Student: The target is the bacterial endoribonuclease VapD: MYAIAFDLDQDMLEQTYHVPSYQNAYGDIKKALEAHGFTRQQGSVYFGDVSKVDAVSCVLAVMDLAKKNPWFAPSVQDIRMLRIEENNDLMPAVRKAVE

The starting nanobody is: QVQLQESGGGLVQAGGSLRLSCAASGSTDGIVVMGWYRQAPGKEREFVAAILTSGGLLYADSVKGRFTISRDNAKNTVYLQMNSLKPEDTAVYYCAVYPLTDTIISYWGQGTQVTVSS

Computed backbone of the complex, before any changes:
């Protein structure tokens, strides 16, 4: 399974996004990545549908996102494609620790 | 429309080398990714390698260090140099090219057989 994880520079986002409500940028990213078969998992981490998304799909999704959203390239501090072998829920460990 | 012609497949002994070529013709101006996939009998088609027209390289873990993808921009041709071939590399190899469009569109070649004997 492939994931896209990104980090935005908030100062650059505030300068380059066209309205003061720069949090709308995260909605724009969500719309763009969902059109390419991704689903948001947590914050700025998106998982690709295993039946649709491979390494090339990740590249094309990011290029399309950047092309359609001119504020993205100057605002993105880091963006990675990750290959995920295992995805485990750690909430049981957190709950156990505070019993 | 894009037409793709693969070449360079064949039979080779384990440890040997082959070089695959894929020539793209037609409406090639918008292509942003060129790459290779493979399909072994009874298995799903899998990603092998890709090159971005901006210069980035992608490799599947199974071929890293053994395969090298390259591109001749003037000829719209992508190459896959396959070294240290293993029987597990036996598959039909497909060339694929991708324009940057609002929807994902891909163009595929007919495939070329690579057979690695022990």
């Amino acid at each position: 399974m492939y994931a896209i994880a990104f980090d935005l520079d908030q100062d650059m986002l505030e300068q380059t996004y066209h309205v003061p409500s720069y949090q709308n940028a995260y909605g724009d990213i969500k719309k763009a990545l969902e059109a390419h078969g991704f689903t948001r998992q947590q914050g700025s981490v998106y998982f690709g549908d295993v039946s649709k998304v491979d390494a090339v799909s990740c590249v094309l999704a990011v290029m399309d996102l950047a092309k359609k959203n001119p504020w993205f390239a100057p605002s993105v501090q880091d963006i990675r494609m990750l290959r995920i072998e295992e995805n485990n829920d750690l909430m049981p460990a957190v709950r156990k620790a505070v019993e | 429309q894009v037409q793709l012609q693969e070449s360079g497949g064949g039979l080779v002994q384990a440890g040997g080398s082959l070089r695959l070529s894929c020539a793209a013709s037609g409406s090639t101006d918008g292509i942003v990714v060129m790459g290779w996939y493979r399909q072994a009998p009874g298995k799903e088609r899998e990603f092998v390698a890709a090159i971005l027209t901006s210069g980035g390289l992608l490799y599947a873990d199974s071929v890293k260090g053994r395969f090298t993808i390259s591109r001749d921009n003037a000829k719209n041709t992508v190459y896959l140099q396959m070294n240290s071939l293993k029987p597990e590399d036996t598959a039909v190899y497909y060339c694929a090219v991708y324009p940057l469009t609002d929807t994902i569109i891909s163009y595929w070649g007919q495939g070329t057989q690579v057979t690695v004997s022990s």

How does it sit, numbering each chain sequentially?

Tutor: The structures and binding effects are all computed, not measured, and may be mistaken. The nanobody covers a mostly helical patch. Its V33, F47, L52, L58 and Y98 meet a hydrophobic stretch formed by VapD's A55, V56, V59 and L60. Binder V32 rests on target M63, and binder L100 on target M63, D64 and K67. Binder Y37 hydrogen-bonds to target D54, while binder D61 and D102 form salt bridges with target R83 and K68, respectively.

Student: In CDR3, T101 grazes target D64. What's the binding outcome of T101G?

Tutor: A predicted improvement, making this the running best. Glycine brushes target D64 and K67. Binder D102 escapes the like charge of target D64 and trades its salt bridge for a backbone hydrogen bond to K68. Glycine probably lets the loop settle more comfortably.

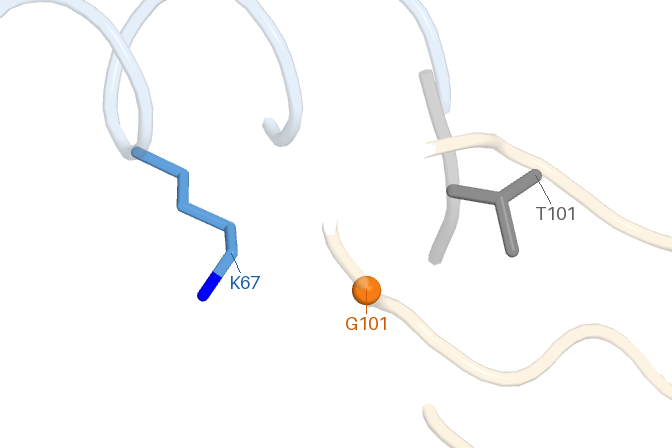
T101G is shown near target K67, with the old side chain gray, the new residue orange and the target blue. Each close-up shows one of several predicted models, with close polar atoms joined by dashes; the description keeps to bonds found in a majority of the models.

Student: Does G101E+D102Q, replacing both those residues beside target D64, K67 and K68, improve on the running best?

Tutor: No, predicted binding declines sharply. Neither new residue keeps a steady contact. The loop may lose its fit, though the two effects can't be separated here.

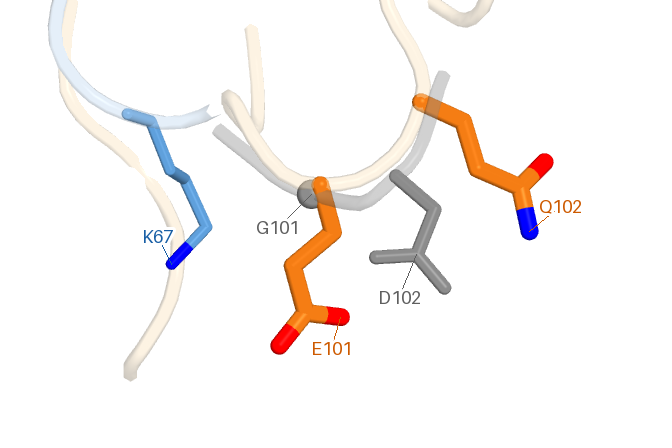
G101E+D102Q is shown near target K67.

Student: CDR3's Y98 lies against target V56 and L60. Would you expect Y98M to destabilise the complex?

Tutor: Yes, it is likely much less stable. The nanobody can no longer be placed reliably. Flexible methionine may be a poor replacement for a broad ring on this hydrophobic surface.

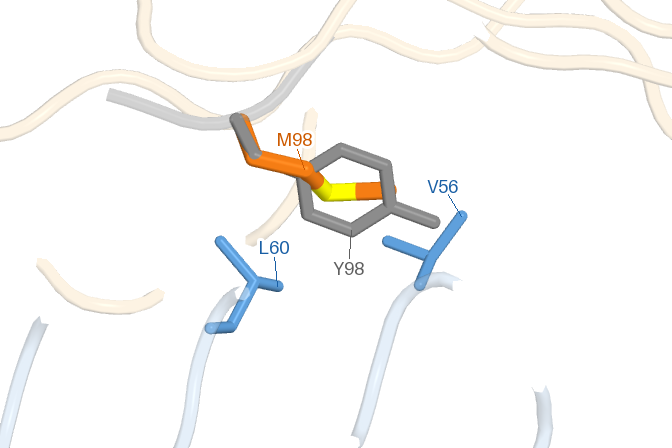
Y98M is overlaid on the earlier pose beside target V56 and L60.

Student: CDR1's V32 touches target M63, and binder D102 bonds to target K68. What comes of V32T+D102N?

Tutor: A large predicted reduction, with no dependable binding position. Adding polarity beside methionine or removing the loop's charge could each contribute.

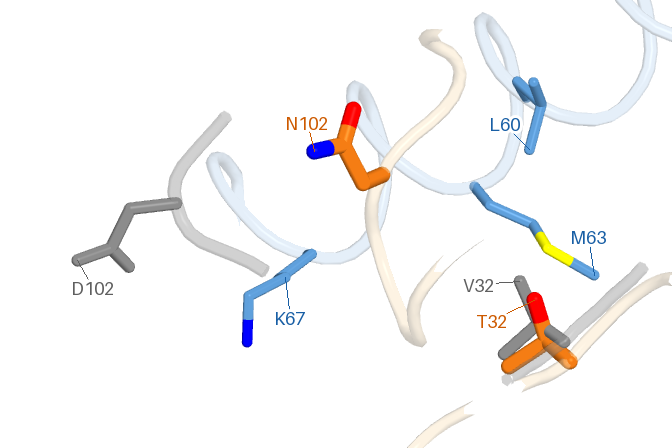
V32T+D102N is overlaid on the earlier pose beside target L60, M63 and K67.

Student: CDR2's L52 contacts target V59 and M63. Does L52M bind better than the running best?

Tutor: No, modelled binding declines. Methionine keeps V59 but loses M63, suggesting that branched leucine fits this spot better.

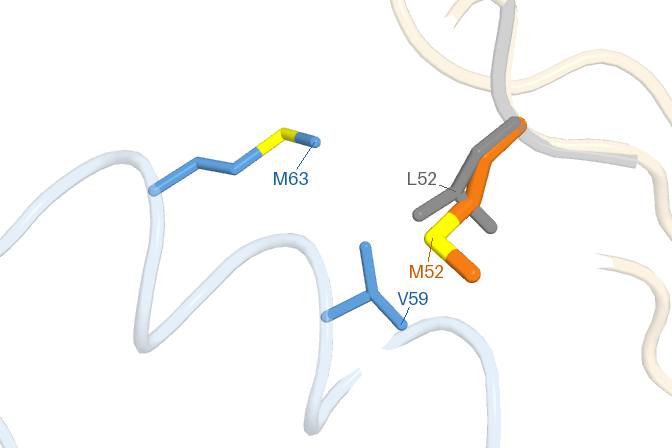
L52M is shown with target V59 and M63.

Student: Would Y98G, at the binder's contact with target V56 and L60, destabilise the complex?

Tutor: Yes, severely, according to the prediction. No trustworthy arrangement emerges. As with methionine, losing the ring probably removes a central support.

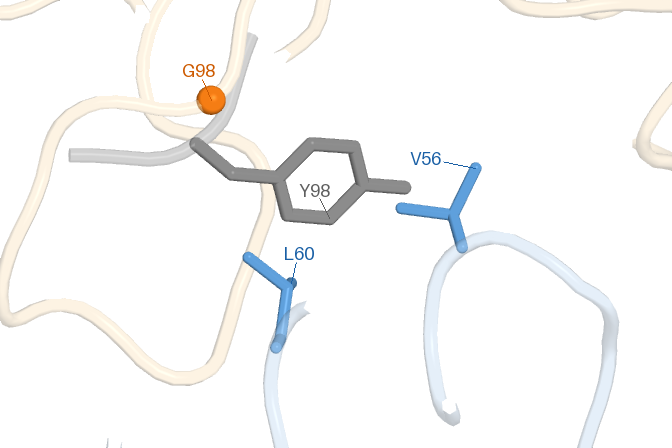
Y98G is shown with target V56 and L60.

Student: What does D102N do alone, at the binder's backbone hydrogen bond to target K68?

Tutor: It reduces predicted binding. Asparagine only skims K68, and the bond is gone. The negative charge may help hold the loop near the target's lysines.

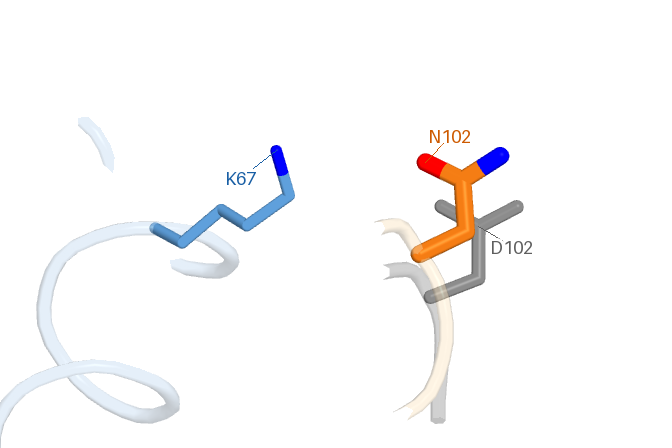
D102N is shown near target K67.

Student: Binder G101 lightly touches target D64 and K67. Does G101D improve on the running best?

Tutor: No, computed binding falls steeply. Aspartate finds no lasting contact, and binder L52, D102 and I104 lose their respective links to target M63, K68 and L60. Repulsion from target D64 or reduced flexibility may displace the loop.

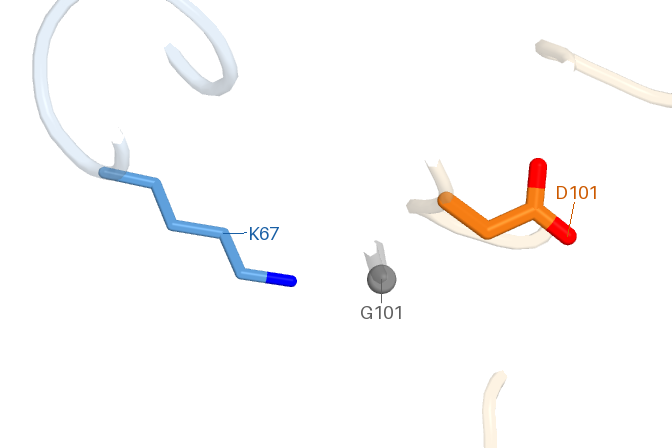
G101D is shown near target K67.

Student: Would you expect Y98W, again over target V56 and L60, to destabilise the complex?

Tutor: No, the complex is likely stabilised, and this design, T101G+Y98W, becomes the running best. Tryptophan keeps both contacts. Binder Y37 gains target V56, although binder L52 loses target M63. The larger ring plausibly covers the hydrophobic patch more fully.

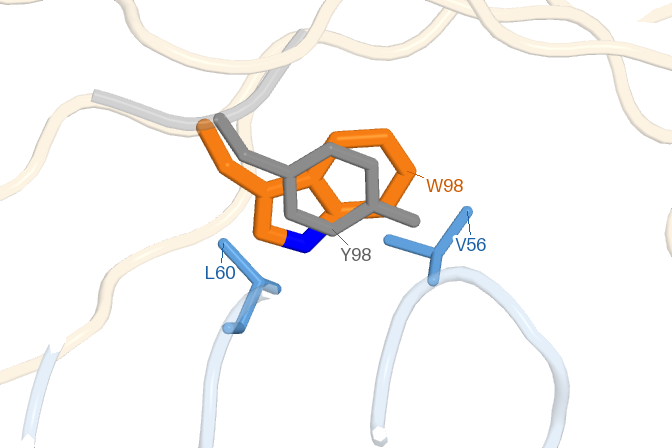
Y98W is shown with target V56 and L60.

Student: CDR3's L100 now leans on target M63 and K67. What's the outcome of L100S?

Tutor: A large reduction in expected binding. Serine makes a backbone hydrogen bond to K67, and binder T103 reaches target L60. However, binder D102 loses its bond to target K68, and binder I104 leaves target H36 and L60. The new contacts apparently can't replace leucine's nonpolar bulk.

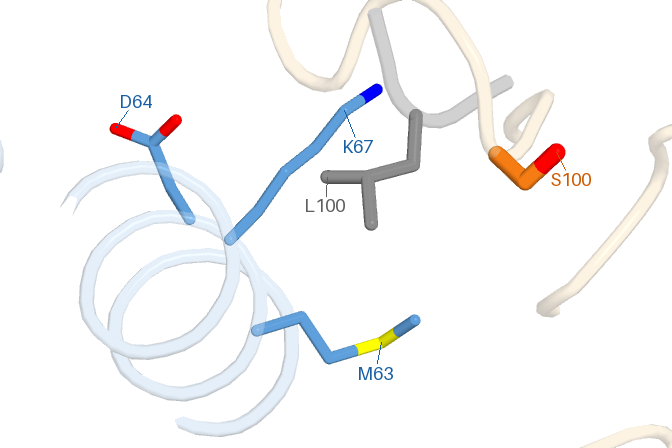
L100S is shown with target M63, D64 and K67.

Student: G101T restores the binder's threonine where glycine grazes target D64 and K67. Is binding better than in the running best?

Tutor: No, it is predicted to decline. Threonine brushes only D64, and binder I104 loses its contact with that residue. Glycine's small size or flexibility seems to help alongside tryptophan too.

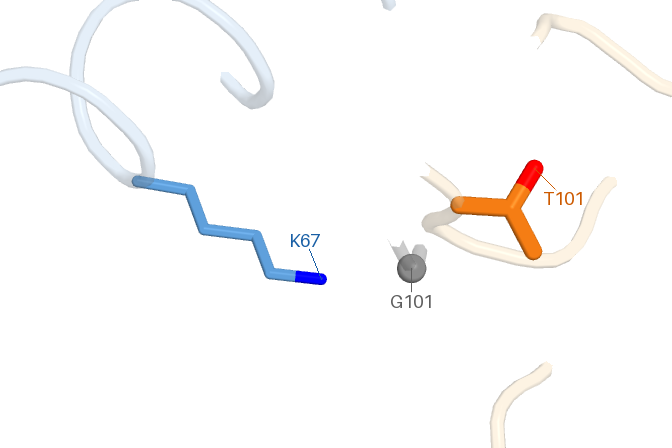
G101T is shown near target K67.

Student: CDR2's A50 just reaches target V56, while binder W98 covers target V56 and L60. Would A50L+W98V destabilise the complex?

Tutor: Yes, probably greatly. The binding position becomes uncertain. That fits the earlier ring removals, though the added leucine may contribute.

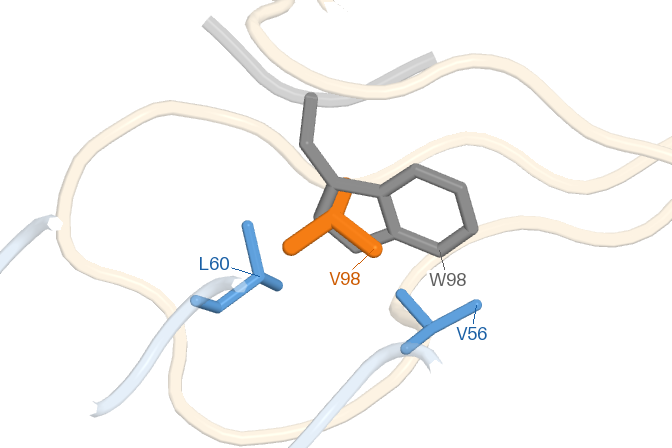
W98V is shown with target V56 and L60.

Student: CDR3's I104 contacts target H36, L60 and D64, sharing L60 with binder W98. What results from W98M+I104S?

Tutor: A large predicted reduction, again without a reliable placement. Both substitutions shrink the hydrophobic cover over L60, which may explain it.

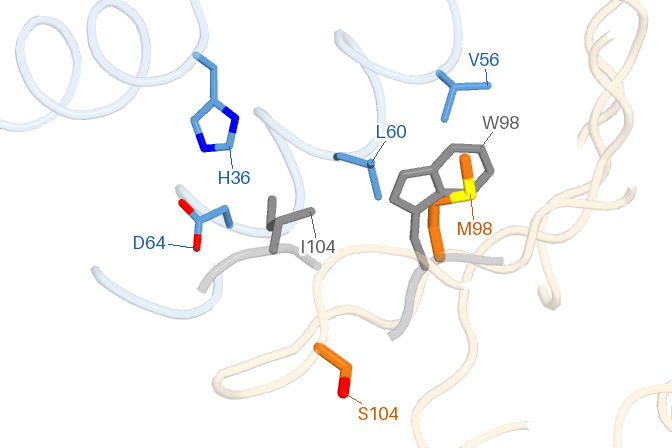
W98M+I104S is shown with target H36, V56, L60 and D64.

Student: Does L100W, at the binder's contact with target M63 and K67, improve on the running best?

Tutor: No, modelled binding declines. Tryptophan keeps both and adds target D64, but binder D102 loses its bond to target K68. The extra bulk may nudge the loop aside.

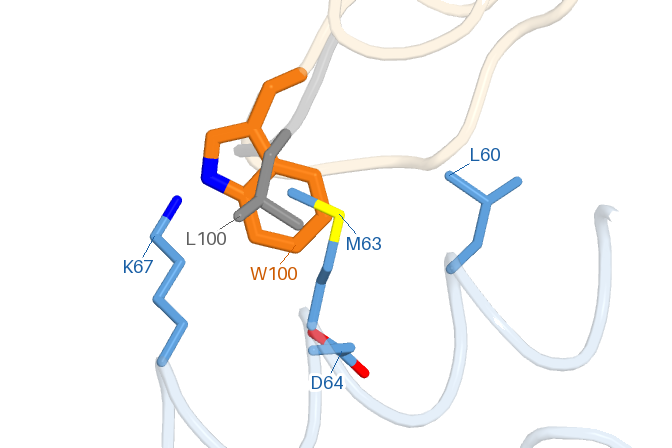
L100W is shown with target L60, M63, D64 and K67.

Student: Binder V32 meets target M63, and CDR2's L58 meets target A55. Would V32I+L58M destabilise the complex?

Tutor: Yes, a large loss of stability is expected. Both contacts persist, methionine adds target V59 and M81, and binder D102 gains a salt bridge to target K67. Yet binder Y37, L100 and D102 lose their respective links to target V56, K67 and K68. The new side chains may shift how the nanobody sits.

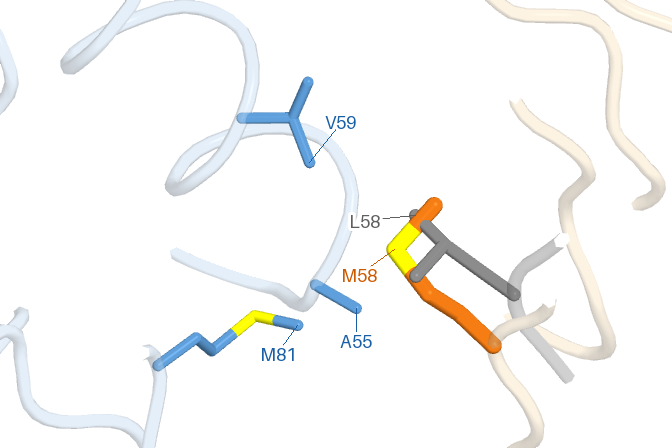
L58M is shown with target A55, V59 and M81.

Student: Binder L52 rests on target V59, and binder L100 on target M63 and K67. What's the outcome of L52V+L100A?

Tutor: A steep predicted reduction. Valine keeps V59, which binder L58 also reaches, but alanine has no steady partner, and binder D102 and I104 lose contacts. The resemblance to L100S suggests a loosened CDR3, without clearing L52V.

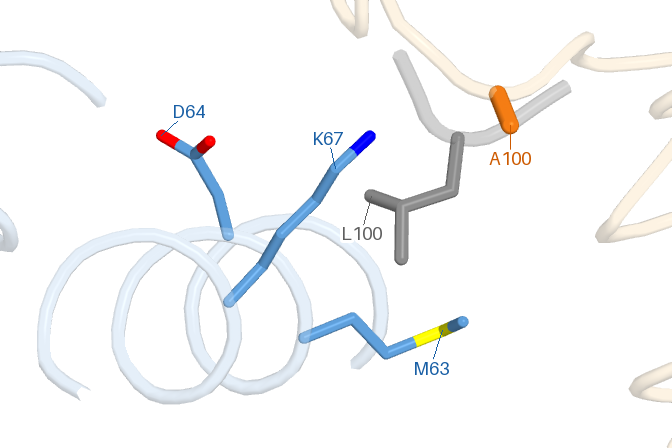
L100A is shown with target M63, D64 and K67.

Student: Neither CDR2's G56 nor CDR3's P99 touches the target consistently. Does G56L+P99K improve on the running best?

Tutor: Yes, predicted binding improves, and both substitutions carry forward. Neither new residue makes steady contact, and binder I104 loses target H36. The contacts don't explain the gain, and neither substitution can be credited alone.

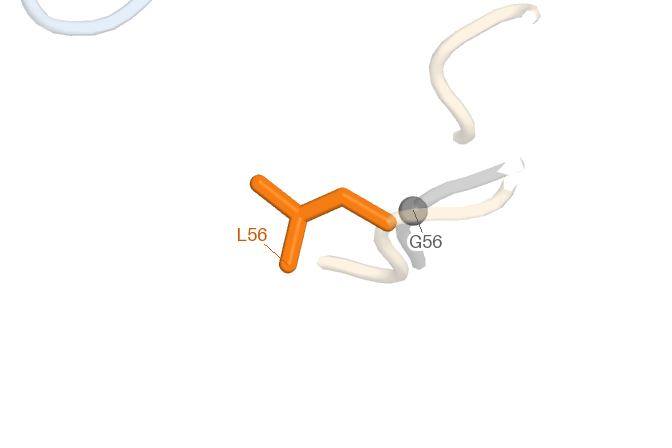
G56L is shown with no target residue close enough to draw.

Student: Binder L52 and L58 touch target V59 and A55, respectively. Would L52R+L58F destabilise the complex?

Tutor: Yes, it is likely far less stable. Both contacts remain and phenylalanine adds target V59 and M81, but binder Y37 and D61 no longer nestle against target V56 and R83. Charge on a hydrophobic patch, or the added bulk, could be responsible.

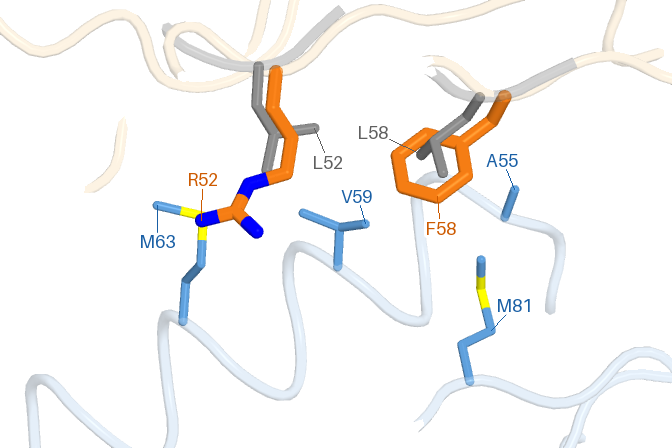
L52R+L58F is shown with target A55, V59, M63 and M81.

Student: Binder W98 covers target V56 and L60, while binder L100 now spans target M63, D64 and K67. What does W98F+L100A do?

Tutor: It greatly reduces computed binding. Phenylalanine keeps both partners, but alanine only grazes K67. Binder Y37 loses target V56, and binder D102 its bond to target K68. Shrinking both side chains probably leaves too little hydrophobic contact.

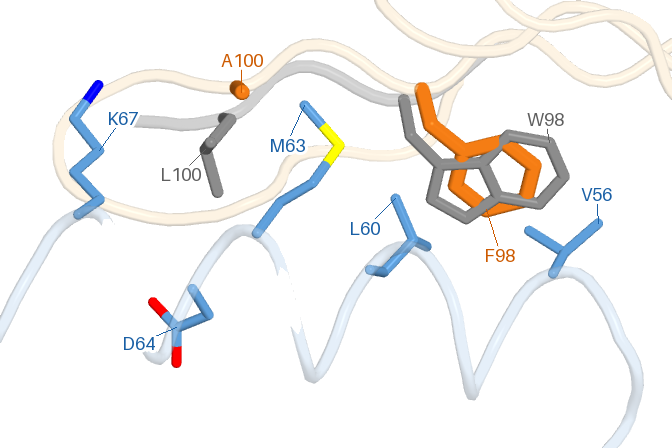
W98F+L100A is shown with target V56, L60, M63, D64 and K67.

Student: Which design is best overall?

Tutor: The one carrying G56L+Y98W+P99K+T101G. It is predicted to bind far better than the start, with a confidently modelled interface.

Its sequence is: QVQLQESGGGLVQAGGSLRLSCAASGSTDGIVVMGWYRQAPGKEREFVAAILTSGLLLYADSVKGRFTISRDNAKNTVYLQMNSLKPEDTAVYYCAVWKLGDTIISYWGQGTQVTVSS

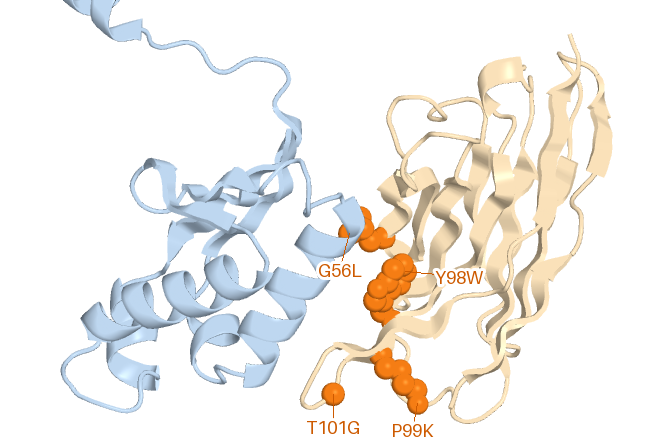
The final complex shows the target in pale blue and the binder in pale orange, with side chains that differ from the start as orange spheres.

Student: So what does VapD want from a binder?

Tutor: The predictions favor a large aromatic at binder position 98 over target V56 and L60, with tryptophan ahead of tyrosine. Further along CDR3, they favor leucine at 100 against target M63 and K67, glycine at 101, and aspartate at 102 beside target K68. Binder L56 and K99 are favored as a pair, for unclear reasons.

The best model also keeps binder V32, F47, L52, L58 and I104 as hydrophobic support, with binder Y37 and D61 making polar links to target D54 and R83.

The predictions argue against removing the binder's ring at 98, going much smaller or larger at 100, placing an acid at 101 or neutralising 102. Extra contacts are no guarantee either: designs that gain them at binder 58 or 100 lose others and are predicted to bind less well.